# Design review: a nanobody against a bacterial phage-related protein

The target was a phage-related protein from bacteria. Its binding site spanned strands, loops and a helical surface, and was rich in lysine and arginine.

Target sequence: MYEHKSPDDLRNFPEEARRVAGFELRAIQNGVEPRDWKVMPTIGSGVKEIRIHVLGEWRVIYVAKLSDAVYVLHSFQKKGAKTNKNDIELARTRLQQIGGNL

Starting nanobody: QVQLQESGGGLVQAGGSLRLSCTVSGRTSSIAFMGWFRQAAGKGREFVAAMGWSSDNAYHTDSVKGRFTISKDSAKNTMYLQMNSLKPEDTAVYYCAHIDEGGSITDEEEYDNWGQGTQVTVSS

Here is the predicted structure of the unmutated complex.
Amino acid sequence: MYEHKSPDDLRNFPEEARRVAGFELRAIQNGVEPRDWKVMPTIGSGVKEIRIHVLGEWRVIYVAKLSDAVYVLHSFQKKGAKTNKNDIELARTRLQQIGGNL
Amino acid sequence: QVQLQESGGGLVQAGGSLRLSCTVSGRTSSIAFMGWFRQAAGKGREFVAAMGWSSDNAYHTDSVKGRFTISKDSAKNTMYLQMNSLKPEDTAVYYCAHIDEGGSITDEEEYDNWGQGTQVTVSS
């Protein structure tokens, strides 16, 4: 089970991108790596991002804690070559909010 | 305001070793990670390794794991890449770079500033 603690930013994904995000998050809950992911140690230890290439470039930043918990820290569209500072800071802040169980 | 300079490149036989250095100067307090990338002739830059500037967390791309080791000497503001068991496929210009806040450490577009590069040539 994953905790839906992120804001409604997944609602801003196009339907097809949101469907891919949901599929990959469910796969992670079942111990399967997403098809395209990267480590995100600039946000924190154990933090990763799912990369979605449907109707644009979309990112889902997450951390998998405990045997069955997946926490979505932030979801956004990557519009430039460099990730926006506000997206990084928001994910970092949300990681701190759950950091007592890391 | 961060300045980077690579050194230590050269010509080496396959199976040999080299140690690259990246000297960091200027306002280094903003640096989160330092990384090494390489660019072979006619190809894009690819990630090699990165490590935290204030931590010992190190990351290596799969093709260099067990052969290359990233390290640092904080007293000298210098990052290193020890390259062992070199192969002709490692021939490239090697660049160091820093990232202050960006996303993935493996994406060259996330890095804020780059050195000028140092050539490594591995002969067969």

In the starting complex, binder residues F33, Y59 and I105 gathered around a target patch formed by V39, P41 and T42. Acidic side chains in the binder's CDR3 loop formed salt bridges with target R51, K78, K82 and K85. All structures and binding outcomes described here were computed, not measured.

## 1. E101D

For the E101D variant, expected binding was on par with that of the running best, the starting design. Both acids at this CDR3 position lay against target K85 and formed a salt bridge with it. The shorter aspartate also avoided a close approach to the negative charge of target E89, but without evident benefit, and it was not kept.

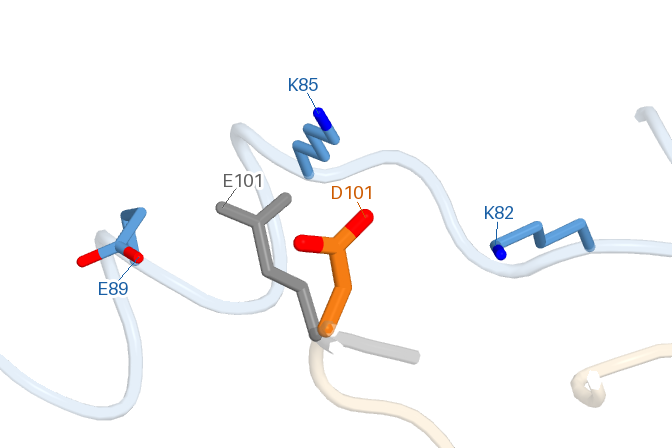
E101D near target K82, K85 and E89, with the old side chain in gray, the new one in orange and target residues in blue. Only one of the repeated predictions is pictured each time, with dashes for its possible hydrogen bonds; the text counts only contacts that most of the models share.

## 2. S104N+E110Y

The modelled interface of S104N+E110Y was far worse than that of the running best. In CDR3, S104 had rested against target K38, while E110 had paired with K78, touched K82 and hydrogen-bonded to T83. The variant could not be placed reliably on the target. Trading a well-connected acid for a bulky neutral ring was a plausible cause, though the two mutations were not separated.

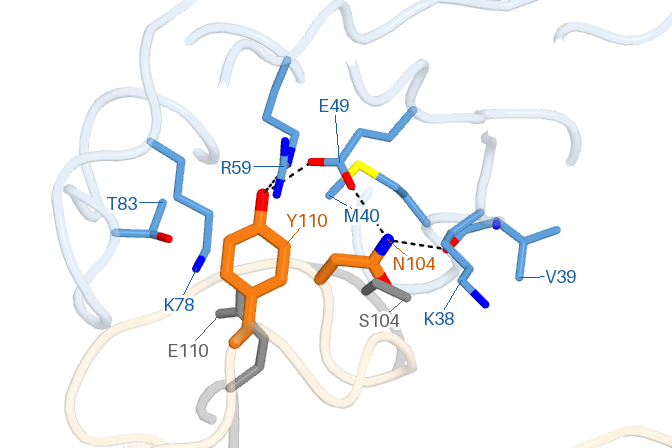
S104N+E110Y, with target residues including K38, K78 and T83.

## 3. Y59A+G103N

Against the running best, Y59A+G103N was predicted to make a far poorer binder. Y59 in CDR2 had covered target V39 and P41, and the backbone of G103 in CDR3 had hydrogen-bonded to T42. No dependable binding mode emerged. Losing the aromatic ring, adding a side chain at a closely approaching backbone, or both could have been responsible.

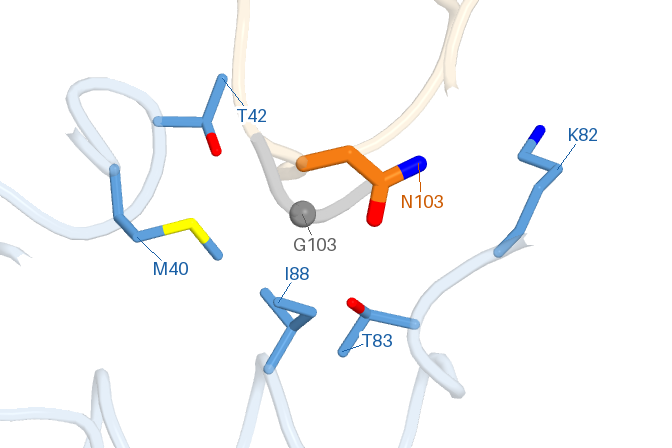
G103N among target M40, T42, K82, T83 and I88.

## 4. A32L

The A32L variant gained predicted affinity and became the running best. Alanine at this CDR1 position had made no consistent contact, whereas leucine just reached target T42 and R92. Elsewhere, binder S104 gained a hydrogen bond to target R51. Since the leucine's own contacts were light, some of the benefit may have come from a small shift in how the nanobody sat.

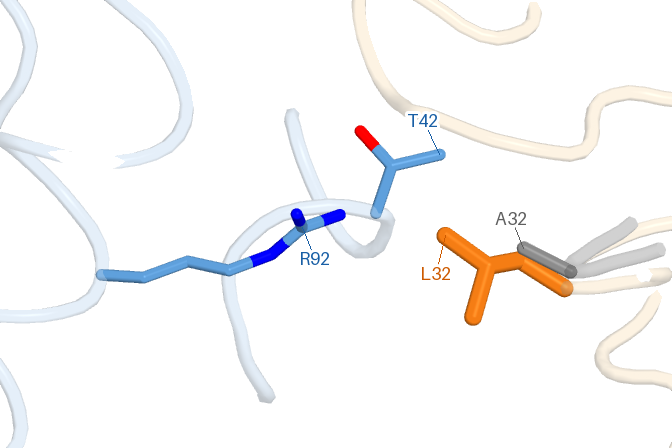
A32L beside target T42 and R92.

## 5. E101D

Computed binding held when E101D was made on the A32L background. The backbone hydrogen bond from binder position 101 to target R92 remained, while packing against K85 was lost. That packing apparently mattered little here, and the running best kept its glutamate.

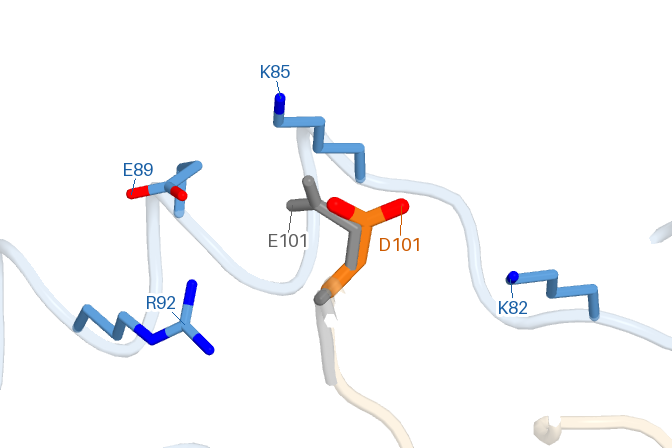
E101D with target K82, K85, E89 and R92.

## 6. E101D+T106F

For E101D+T106F, binding was expected to be stronger than the running best's, and both mutations were carried forward. In CDR3, T106 had only grazed target K38, but phenylalanine lay against both K38 and V39, while neighbouring binder I105 gave up its V39 contact. D101 retained the glutamate's contacts and added a salt bridge to target K85.

Because E101D alone had been neutral on this background, the gain pointed to T106F. An aromatic ring is well suited to the nonpolar surface offered by a valine and the hydrocarbon stem of a lysine.

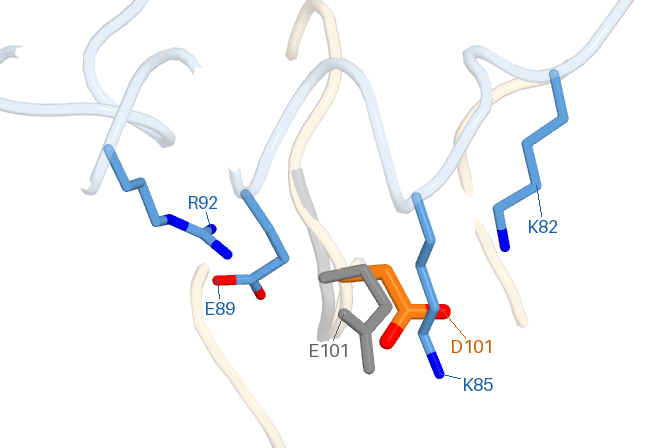
The E101D mutation of this pair, near target K82, K85, E89 and R92.

## 7. G103P

With G103P, the modelled interface was worse than that of the running best. Proline preserved the backbone hydrogen bond to target T42 and added packing against M40, T83 and I88. However, binder D101 changed partners: it lost target K85 and its backbone bond to R92, gained a backbone bond to K82 and a salt bridge to R92, and approached the like-charged E89. The rigid ring may have reshaped CDR3 at a cost greater than the extra packing repaid.

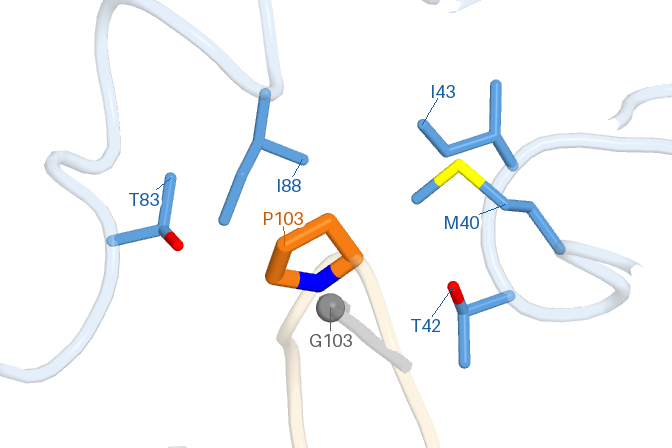
G103P among target M40, T42, I43, T83 and I88.

## 8. D112N

D112N was predicted to leave binding essentially unchanged, and it was not adopted. The CDR3 aspartate had formed a salt bridge with target K82, which the neutral asparagine only brushed. That ion pair therefore seemed dispensable, as is often the case when water can compete for the charges.

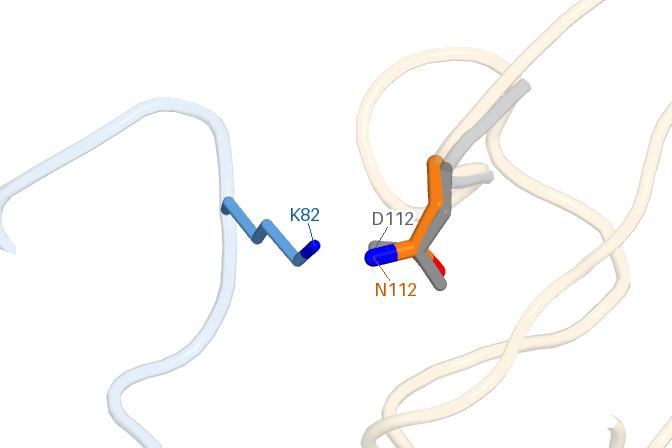
D112N opposite target K82.

## 9. L32H

The L32H variant roughly kept the predicted affinity of the running best. Histidine settled against target T42, replacing leucine's light contacts with T42 and R92. Meanwhile, binder D101 moved its salt bridge from target K85 to R92 and came close to E89. These changes brought no net advantage, so leucine stayed.

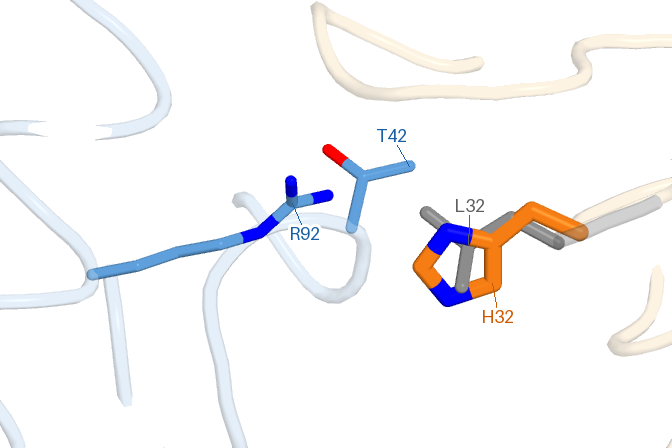
L32H next to target T42 and R92.

## 10. G103F+E110I

Computed binding worsened sharply with G103F+E110I, and the nanobody had no well-defined position on the target. Phenylalanine added bulk where the glycine backbone had bonded to target T42. Isoleucine could supply neither the glutamate's salt bridge to K78 nor its side-chain hydrogen bonds to T83. Either mutation might have accounted for the loss.

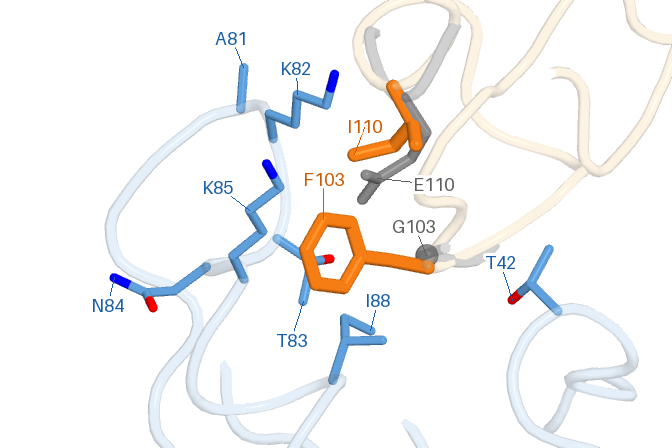
G103F+E110I laid onto the earlier design's pose, with target residues including T42, K82, T83 and I88.

## 11. F33L+I99R

For F33L+I99R, expected binding was far weaker than the running best's. F33 in CDR1 had lain against target P41 and T42, and I99 in CDR3 had lightly touched T42. The variant's placement was too uncertain to assign new contacts. Reduced cover of P41 and a new positive charge facing a basic site were both possible explanations, and neither was tested alone.

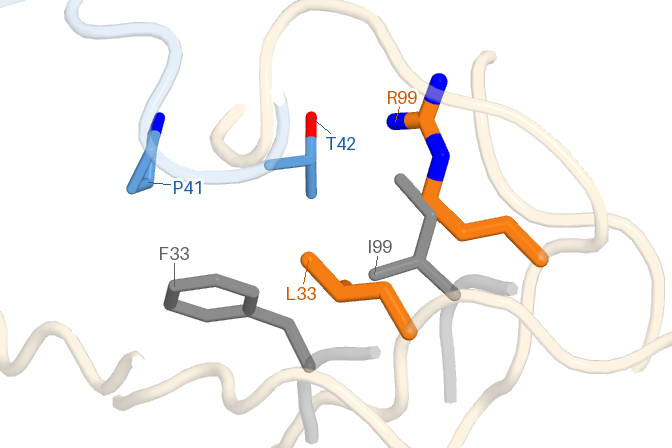
F33L+I99R beside target P41 and T42.

## 12. I105W

The modelled interface of I105W was far worse than that of the running best. The CDR3 isoleucine had fitted against target P41, and with tryptophan no reliable complex was obtained. Binder F33 and Y59 also converged on that proline, so there was probably too little room for so large a ring.

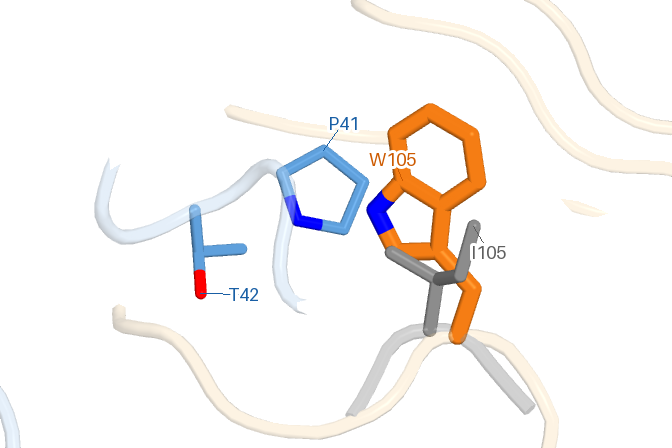
I105W near target P41 and T42.

## 13. L32F+E110Q

Against the running best, L32F+E110Q was predicted to make a much poorer binder. F32 rested on target T42. Q110 still touched K82 and hydrogen-bonded to T83, and it added a bond to the A81 backbone, but the salt bridge to K78 was gone. Since another ring, histidine, had been tolerated at position 32, the missing charge was the likelier cause, although a cost from phenylalanine could not be excluded.

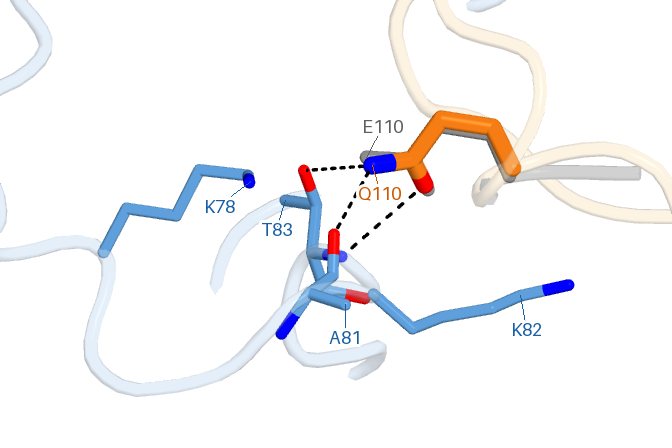
E110Q with target K78, A81, K82 and T83.

## 14. G102L

The G102L variant lost a great deal of predicted affinity. This CDR3 glycine had skimmed target T42, I88 and R92. Leucine made fuller contact with each, but binder D101 lost its backbone hydrogen bond to R92. The added side chain may have pushed the loop out of position or disfavoured a backbone shape that glycine adopts easily.

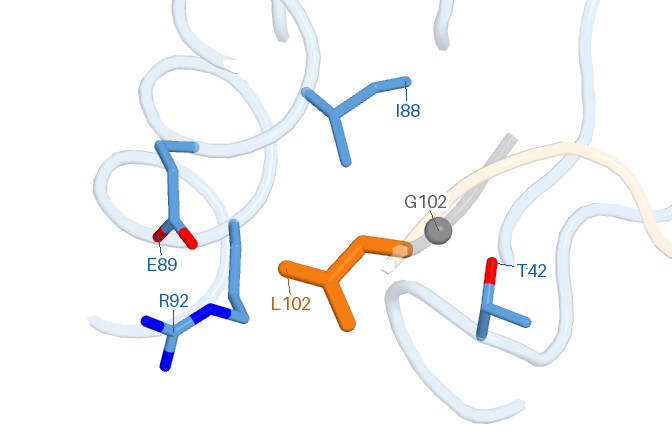
G102L among target T42, I88, E89 and R92.

## 15. E110D

Computed binding improved with E110D, which joined the running best. Aspartate kept the salt bridge to target K78 and the hydrogen bonds to the side chain and backbone of T83. Packing against K82 and T83 gave way to a backbone hydrogen bond to K82, and binder E109 gained packing against K78. The shorter acid plausibly drew this part of CDR3 closer to the target loop while preserving its charge.

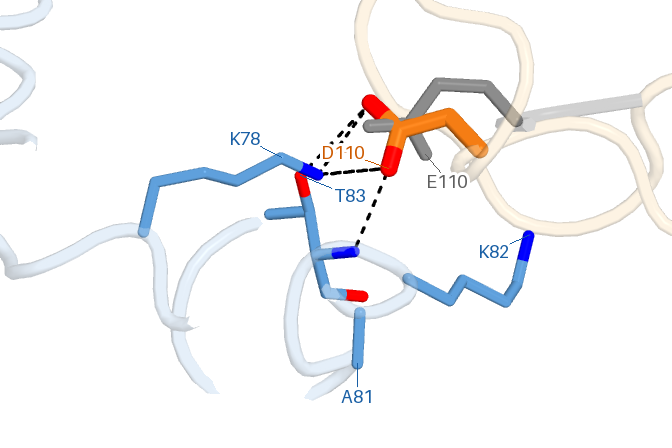
E110D beside target K78, A81, K82 and T83.

## 16. L32I

For L32I, expected binding was level with the running best's, and leucine was retained. Isoleucine sat more firmly against target T42, whereas leucine had only brushed T42 and R92. As with histidine, closer contact with this threonine brought no clear benefit.

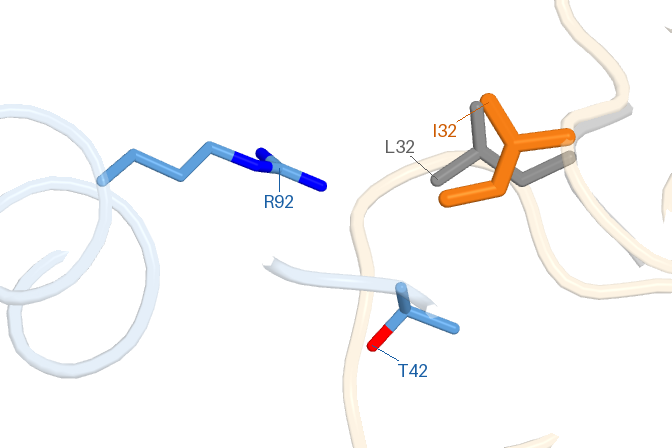
L32I with target T42 and R92.

## 17. F106T

With the reversion F106T, the modelled interface was worse than that of the running best. The ring's packing against target K38 and V39 shrank to glancing contacts with K38 and R51, and binder E109 lost its packing and salt bridge with K78. Binder I99, I105 and D110 gained contacts with target T42, V39 and T83, respectively, and binder D107 no longer lay near target E49, but these changes did not compensate. The result supported the earlier inference that F106 was useful.

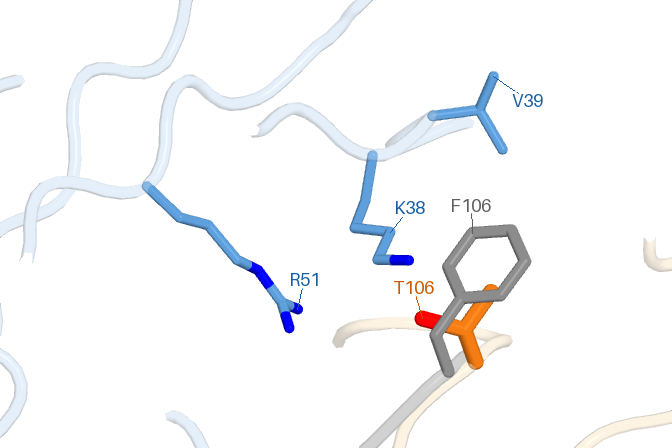
F106T near target K38, V39 and R51.

## 18. D101K

D101K was predicted to make a poorer binder than the running best. Lysine kept the packing against target K85 and the backbone bond to R92, but placed a positive charge beside K85. Among other shifts, binder E109 lost its hold on target K78 while D107 paired with that lysine instead. Given that the two acids had been interchangeable at position 101, charge repulsion was a reasonable explanation.

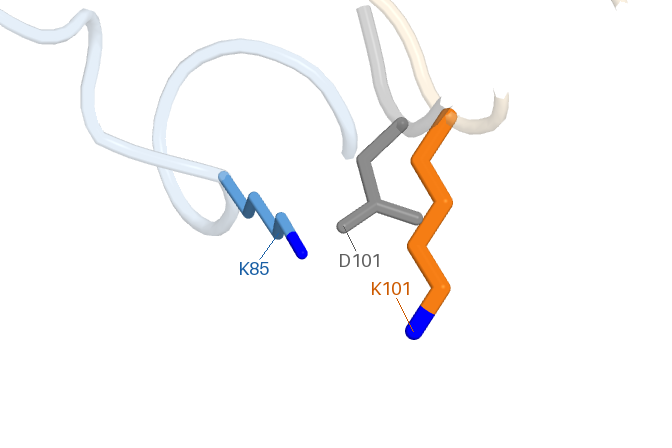
D101K opposite target K85.

## The best design and what the target favoured

The best design was A32L+E101D+T106F+E110D. It was predicted to bind far better than the starting nanobody, and its interface was modelled with confidence.

Final sequence: QVQLQESGGGLVQAGGSLRLSCTVSGRTSSILFMGWFRQAAGKGREFVAAMGWSSDNAYHTDSVKGRFTISKDSAKNTMYLQMNSLKPEDTAVYYCAHIDDGGSIFDEEDYDNWGQGTQVTVSS

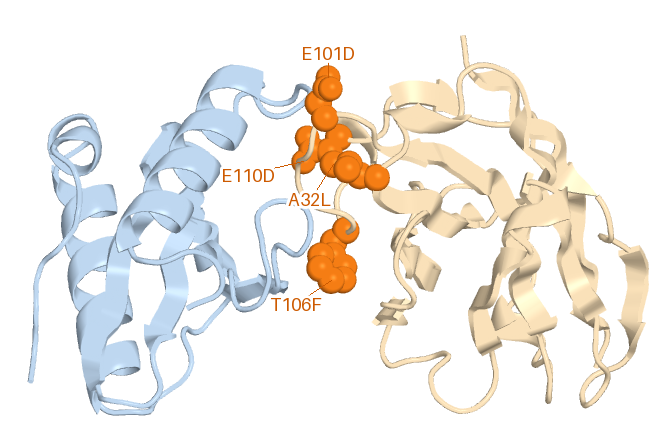
The whole final complex, with the target in pale blue, the binder in pale orange and side chains that differ from the start as orange spheres.

The predictions favoured fitted nonpolar cover over target K38, V39, P41 and T42, supplied by aromatic residues at binder positions 33, 59 and 106 and isoleucine at 105. Single mutations supported the choices at 105 and 106, while the evidence for 33 and 59 came from contacts and paired mutations. At position 32, leucine did better than alanine, and histidine or isoleucine served about as well as leucine.

Against the basic part of the site, the predictions favoured acids. Aspartate was the best residue tried at binder position 110, facing target K78 and T83, and either acid suited 101. Binder D107 and E109 paired with target R51 and K78 but were never varied, whereas the charge on binder D112 could be spared.

The predictions also favoured keeping glycine at binder positions 102 and 103, where substitutions fared worse even when they added contacts. They argued against tryptophan at 105, a positive charge at 101 and, on the evidence of paired mutations only, removing the negative charge at 110.